The binder covered a patch of target where a loop bearing an exposed tryptophan runs into a helix that begins with alanine and proline, with arginines nearby and a second helix alongside. The target was a thioredoxin domain-containing protein from Streptomyces. All structures and changes in binding described here were computed, and none was measured.

Target sequence: MDPGAREKAPALAGEDLDGRAVSLAGFHGQVVVLNVWGSWCAPCRAEADDLERLSRQTRGEGVRFLGINTRDRDRAAAQSFVRAHEVSFPSLHDPDGELLLRFPPAALNPQAIPSTLVIDRRGRIAVSIGGAVTAGQLRPLLDRVVEEGEG

Starting minibinder, 94 residues: GYTLSIYLQKDFFGKWFLSAFLIKDGEEVFEFEYIPGKGIRVKVKEKNIKIEEEEESIEIISKDENFIELKVNRKMNAKELIEYLKELVKLIEQ

Folding the sequences together gives this model.
């Protein structure tokens, strides 16, 4: 999506899976890949290794990954998922899906899990993908947003 | 003890995915996934998996048009659990 047409991402703040404070605003100036997932979600499990690999590959390029963990009423299942897949990036805990409802409907369908969004350096929604993604699908889109710089 | 969690998620095309797993002391010791068109994936980290059996039950924890969460208490070892879940996959396949 062209930069001028982008909507701002909603305010996203809360605790990660370990109870630490995390916010999207804390990543301002960086490109953020948001990934909406749940421990219960088979396609989320299928994409996890690709997303983790891409996260590590792009961290030096001003890219940060942030998860939004949804429909896991108990953090234990989500924490076990993170350990099993060695996920290195934090996730906001959103058991009731309240953070998901803050997004514009065109940008995020709360029923389309997993979903992956790319937030540009000005906090605007540049890319939105419903369903599981591979690194090959995501990387070119992410690179375009990274190459835009801080504009 | 262990309680088996089973999750059924329907995608936009009406296809049902199945995920089931067991957690012991914060670690996944069993994982079963079914993805339409890709098949079944199973990971067993602990050979002596035993689901708690004080009373057999199936409880619907959450249900809407596109999502079903079940808790199953039933005496099963890992082999029986895999066969049980495979039968569920057959029911959701067409």

The binder met this surface with a β-sheet. Its Y7, Q9 and F67 gathered around target W40, while its F17, S19, E33 and I35 lay against target A42. Binder E28 and E31 formed salt bridges with target R45, and binder E27, D64 and E69 with target R83, R71 and R73, respectively. Each candidate was built from, and compared with, the best design so far, called the template.

E31R, in strand 3, gave a predicted loss. The glutamate had lain against target R45 and paired with its charge, and with arginine there the binder could not be placed reliably on the target. Replacing an attraction with a repulsion between like charges was the likely cause.

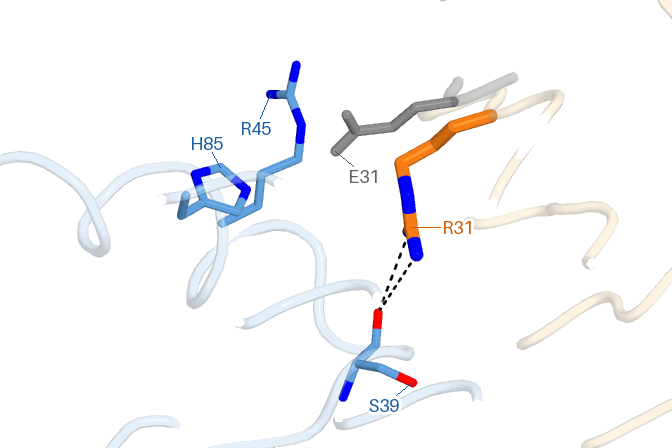
E31R near target S39, R45 and H85, with the old side chain in gray, the new one in orange and target residues in blue. Only one of the repeated predictions is pictured each time, with dashes for its possible hydrogen bonds; the description keeps to bonds found in a majority of the models.

S19A, in strand 2, was predicted to bind better and became the template. Serine and alanine both rested on target A42, so the partner was unchanged. Removing the hydroxyl probably suited that nonpolar methyl group, since a polar group is costly to bury without a hydrogen bond.

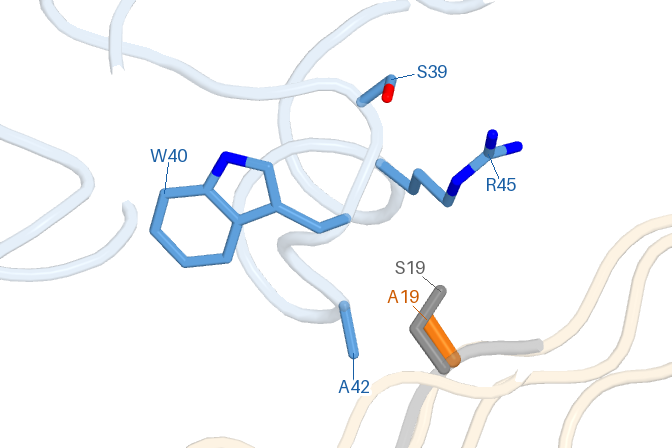
S19A near target S39, W40, A42 and R45.

F17E, also in strand 2, left predicted binding about the same and was not kept. The ring had covered target A42 and P43, whereas glutamate reached only P43. Binder Q9 lost its hydrogen bond to the backbone of target I113, and binder E31 gained one to target H85, changes that may have offset each other.

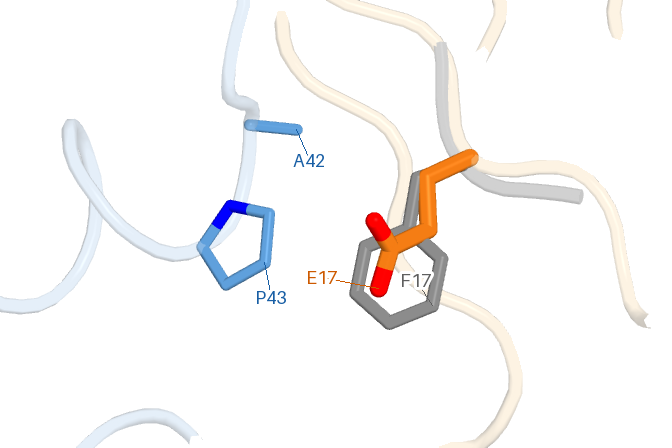
F17E beside target A42 and P43.

E27D, in strand 3, made no appreciable difference to the prediction, and the template stood. Aspartate preserved the salt bridge to target R83, which suggested that this pairing could accommodate a shorter acid.

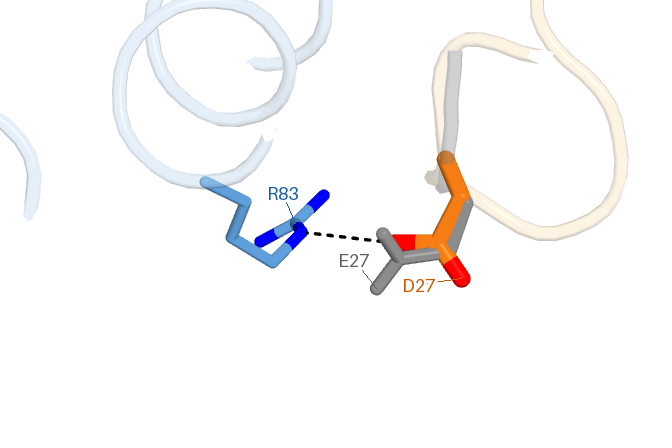
E27D with target R83.

A19I in strand 2 and D64K in strand 5 together produced a large predicted loss. Binder A19 had sat on target A42 and binder D64 had paired with target R71, but the candidate had no dependable binding mode. Isoleucine may have crowded a tight space, and lysine may have repelled the arginine; the effects could not be separated.

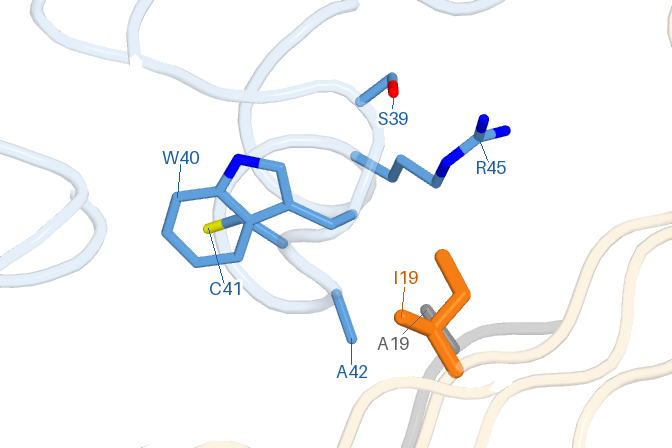
A19I among target S39, W40, C41, A42 and R45.

With E33V in strand 3 and V42I in strand 4, the binder was predicted to bind much more tightly, and both substitutions entered the template. Binder E33 had by then only grazed target A42, R45 and A46, whereas valine settled against A42 and R45. Binder position 42 made no lasting target contact before or after. Elsewhere, binder Q9 reached target P43, binder I35 reached target A46 and binder E31 hydrogen-bonded to target H85, while binder D64 lost its bridge to target R71. A compact, nonpolar, strand-favoring side chain at 33 was a plausible source of the gain, although neither substitution was tested alone.

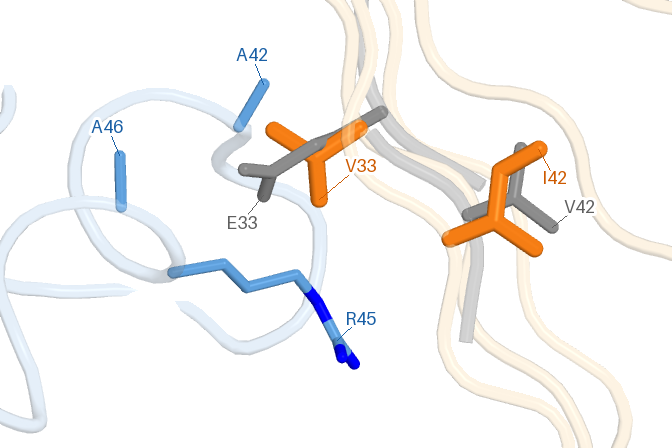
E33V and V42I with target A42, R45 and A46.

A candidate carrying F17Y, V33A, the loop substitution K45R and E69Y in strand 6 was predicted to bind worse. Tyrosine 17 still covered target A42 and P43, but alanine 33 no longer reached target R45. Arginine 45 of the binder leaned on target A84 without the lysine's hydrogen bond to its backbone, and tyrosine 69 gave up the salt bridge to target R73. Binder Q9 also let go of target P43 and I113, and binder I35 of target A46. Any of these losses could have contributed.

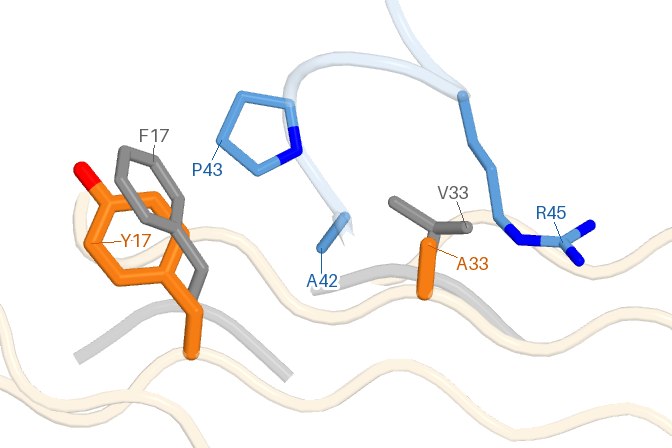
F17Y and V33A near target A42, P43 and R45.

Combining F17E with E27D had a roughly neutral predicted effect, as each had separately, and neither was retained. Glutamate 17 touched target P43 but left A42, and aspartate 27 held the bridge to target R83. Binder Q9 lost target P43 and I113, and binder I35 lost target A46, so those contacts appeared dispensable.

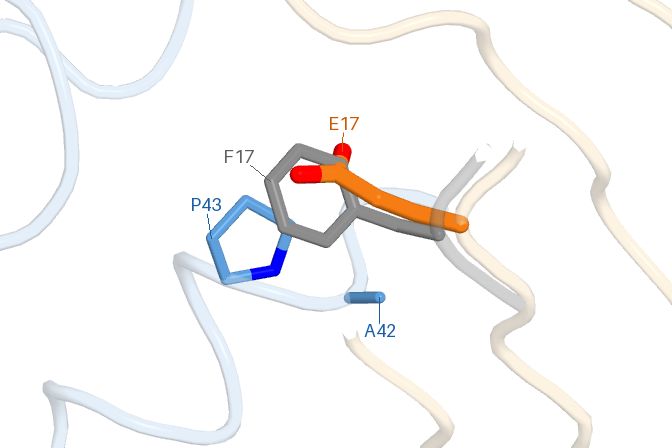
F17E next to target A42 and P43.

Q9I in strand 1, paired with E69W, was predicted to bind far more weakly. Binder Q9 had lain against target W40 and P43 and hydrogen-bonded to the backbone of target I113, and binder E69 had paired with target R73. No trustworthy arrangement of the complex emerged afterward. Because those polar links had been lost before with milder consequences, the shape or bulk of the new side chains may also have mattered.

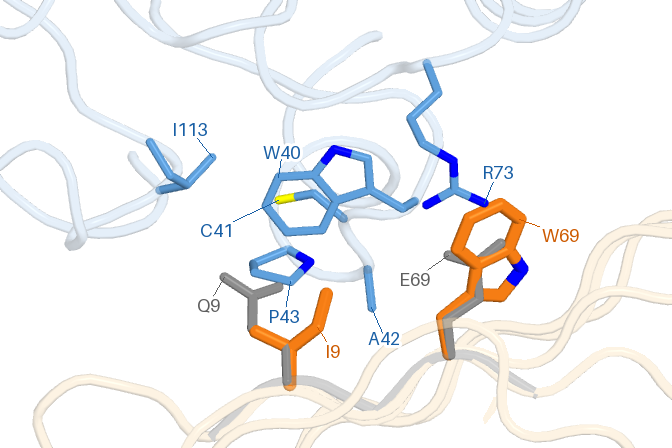
Q9I and E69W, laid onto the earlier design's pose, with target W40, C41, A42, P43, R73 and I113.

F17E and L18M in strand 2, I51M in a loop and S57T in strand 5 yielded a predicted gain, and all four were carried forward. Glutamate 17 again kept only target P43, methionine 18 brushed target A42 as lightly as leucine had, and binder positions 51 and 57 stayed out of regular contact. Binder K45 came to rest on target A84, while binder Q9 lost target P43 and I113 and binder I35 lost target A46. The contacts did not readily explain the gain. The earlier neutrality of F17E hinted at a role for its companions, alone or in combination.

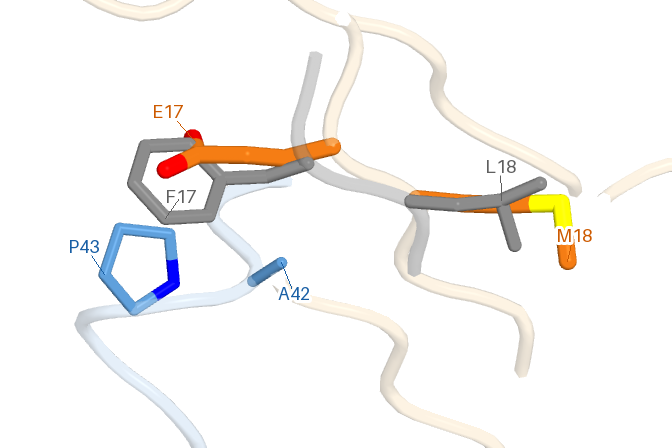
F17E and L18M beside target A42 and P43.

Y7E, F21L, I23A and I35L, spread over the first three strands, brought a large predicted loss. The partners hardly changed: glutamate 7 still met target W40, leucine 21 target R45, and leucine 35 target A42 and P43. Alanine 23 lost a faint contact with target S80, which binder E28 now touched. One reading was that the aromatic rings had covered the flat tryptophan and arginine groups better than their replacements, though the sheet itself could also have suffered.

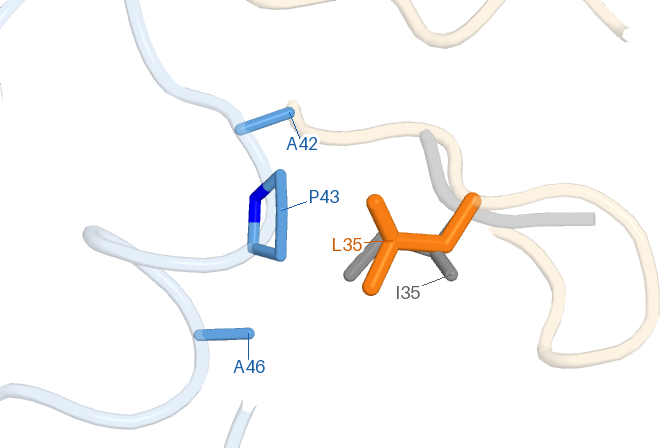
I35L with target A42, P43 and A46.

For E17I with V33T, the prediction was much weaker binding. Isoleucine stayed on target P43 and threonine on target A42 and R45, and the only contact lost was the packing of binder K45 against target A84. Threonine resembles valine in shape but would put a hydroxyl beside target A42, which was a possible cost. The contacts alone did not account for the size of the loss, and a contribution from isoleucine could not be excluded.

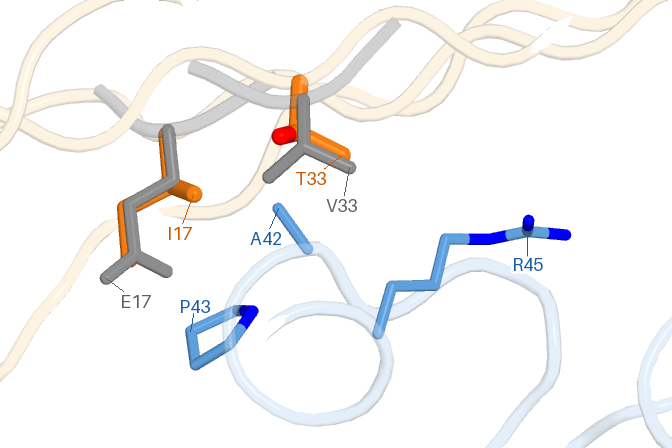
V33T and E17I near target A42, P43 and R45.

E27D, tried on this template, again left predicted binding essentially unchanged. Glutamate had both lain along target R83 and paired with its charge, while aspartate kept only the salt bridge, which seemed to be enough. The template retained E27.

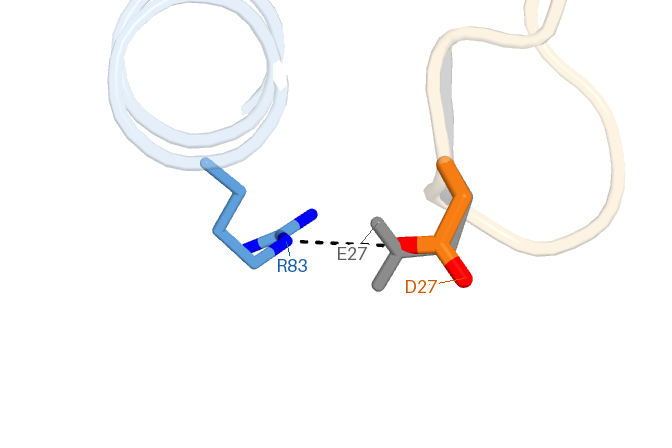
E27D beside target R83.

The loop substitutions E56D and N66D brought neither a predicted gain nor a loss and were set aside. Neither position engaged the target consistently before or after, which fitted the indifference to a shorter acid and an added charge.

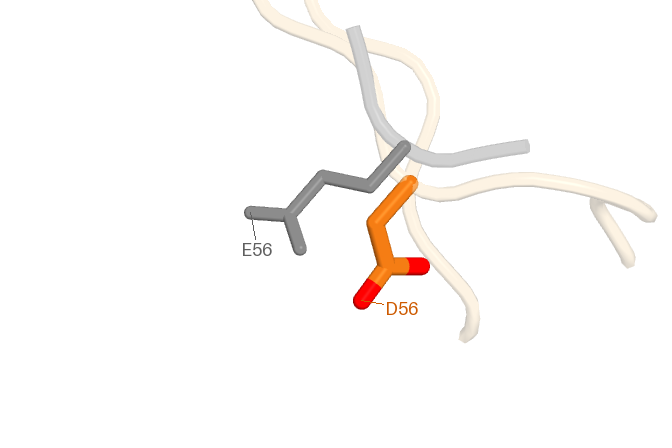
E56D, with no target residue close enough to be drawn.

The candidate with Y7F, Q9K, E31V and the strand 6 substitution F67T was predicted to bind far worse. Phenylalanine 7 and lysine 9 remained against target W40, but threonine 67 fell away from it. Valine 31 still touched target R45, yet could form neither the salt bridge to it nor the hydrogen bond to target H85. Binder K43 lost its bridge to target D49, binder K45 its hydrogen bond to target A84, and binder E27 its packing against target R83. New contacts from binder I23 and E28 around target S80 evidently did not compensate. The result agreed with E31R in suggesting a need for the acid at 31, without isolating it.

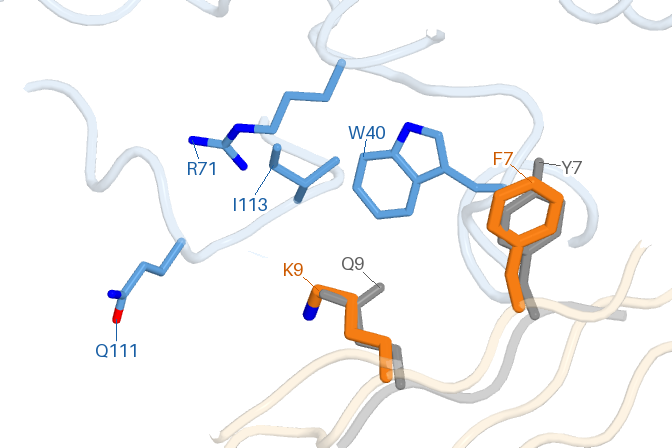
Q9K and Y7F with target W40, R71, Q111 and I113.

F12L in a loop, E17D, and E28Q and V33E in strand 3 resulted in a large predicted loss. Leucine 12 sat more firmly on target A112 than phenylalanine had, aspartate 17 touched target A42 as well as P43, and binder F21 reached target A77. However, glutamine 28 reduced the salt bridge with target R45 to a hydrogen bond, glutamate 33 only skimmed the surface that valine had covered, and binder K45 no longer rested on target A84. The changes at 28 and 33 were the likeliest causes, in unknown proportion.

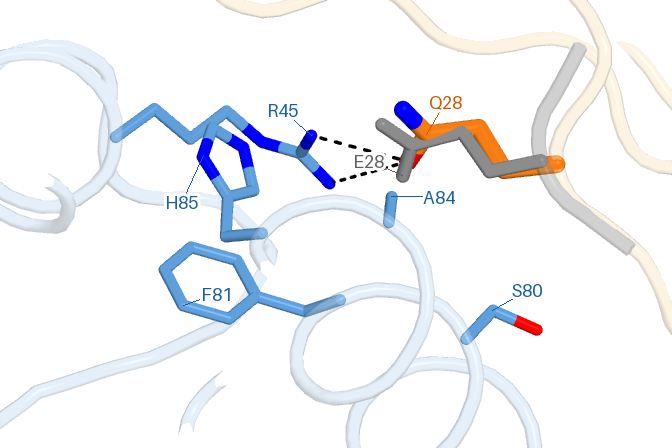
E28Q among target R45, S80, F81, A84 and H85.

K71R, in strand 6 of the binder, was predicted to bind about as well as the template and was not adopted. The positive charge was conserved, and neither side chain held a persistent contact with the target.

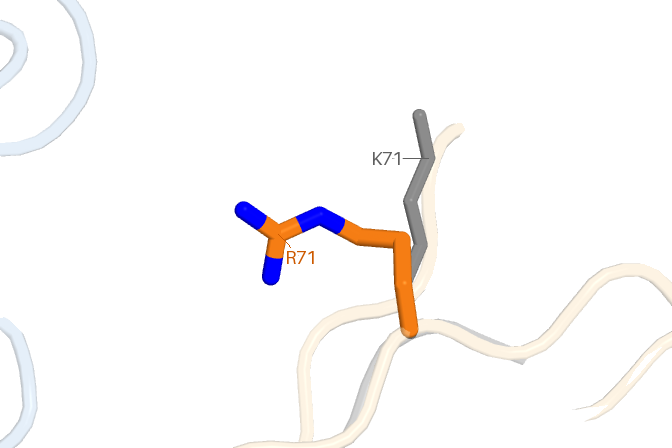
K71R in the binder, with no target residue near enough to be drawn.

Y34F, in strand 3, had little effect on predicted binding, so the template stayed. Both rings made only glancing contact with target A42, and the hydroxyl appeared to add nothing there.

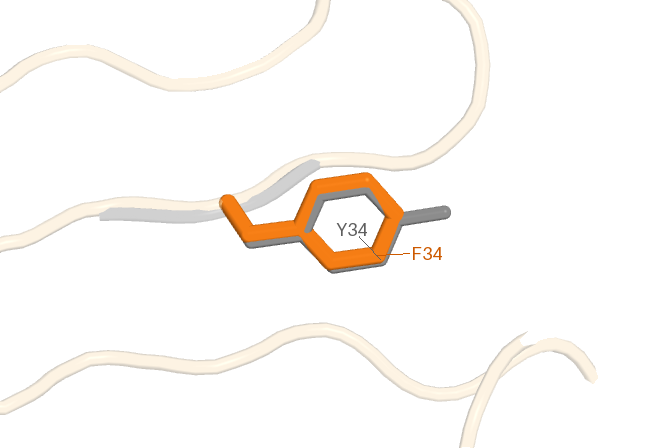
Y34F, with no target residue within drawing range.

The best design overall carried F17E, L18M, S19A, E33V, V42I, I51M and S57T. It was predicted to bind far more tightly than the starting design, and its interface was modelled with confidence.

Final sequence: GYTLSIYLQKDFFGKWEMAAFLIKDGEEVFEFVYIPGKGIRIKVKEKNIKMEEEEETIEIISKDENFIELKVNRKMNAKELIEYLKELVKLIEQ

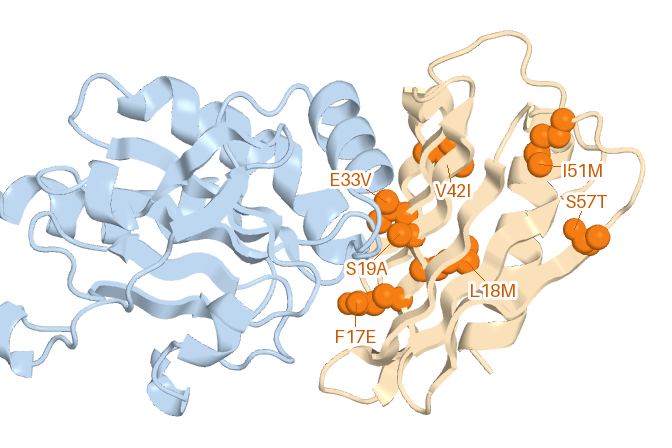
The whole final complex, with the target in pale blue, the binder in pale orange and side chains that differ from the start as orange spheres.

The predictions favored a sheet with a close-fitting nonpolar center over target A42 and P43: a small alanine at binder position 19, valine at 33 and isoleucine at 35. Beside it, binder Y7, Q9 and F67 surrounded target W40, and binder F21 covered target R45. Acids suited the target's arginines, with binder E28 and E31 facing R45 and either glutamate or aspartate at binder position 27 facing R83. Binder K43 paired with target D49, binder K45 bonded to the backbone of target A84, and the backbone of binder G26 bonded to target S80 and R83. Binder position 17 accepted phenylalanine or glutamate, and conservative changes at 34, 56, 66 and 71 mattered little.

The predictions disfavored a positive charge at binder position 31. With less certainty, because the substitutions came in groups, they also argued against neutralizing the acids that face target R45, enlarging binder position 19, making position 33 smaller or polar, replacing Q9, and removing the aromatic rings that cover target W40 and R45.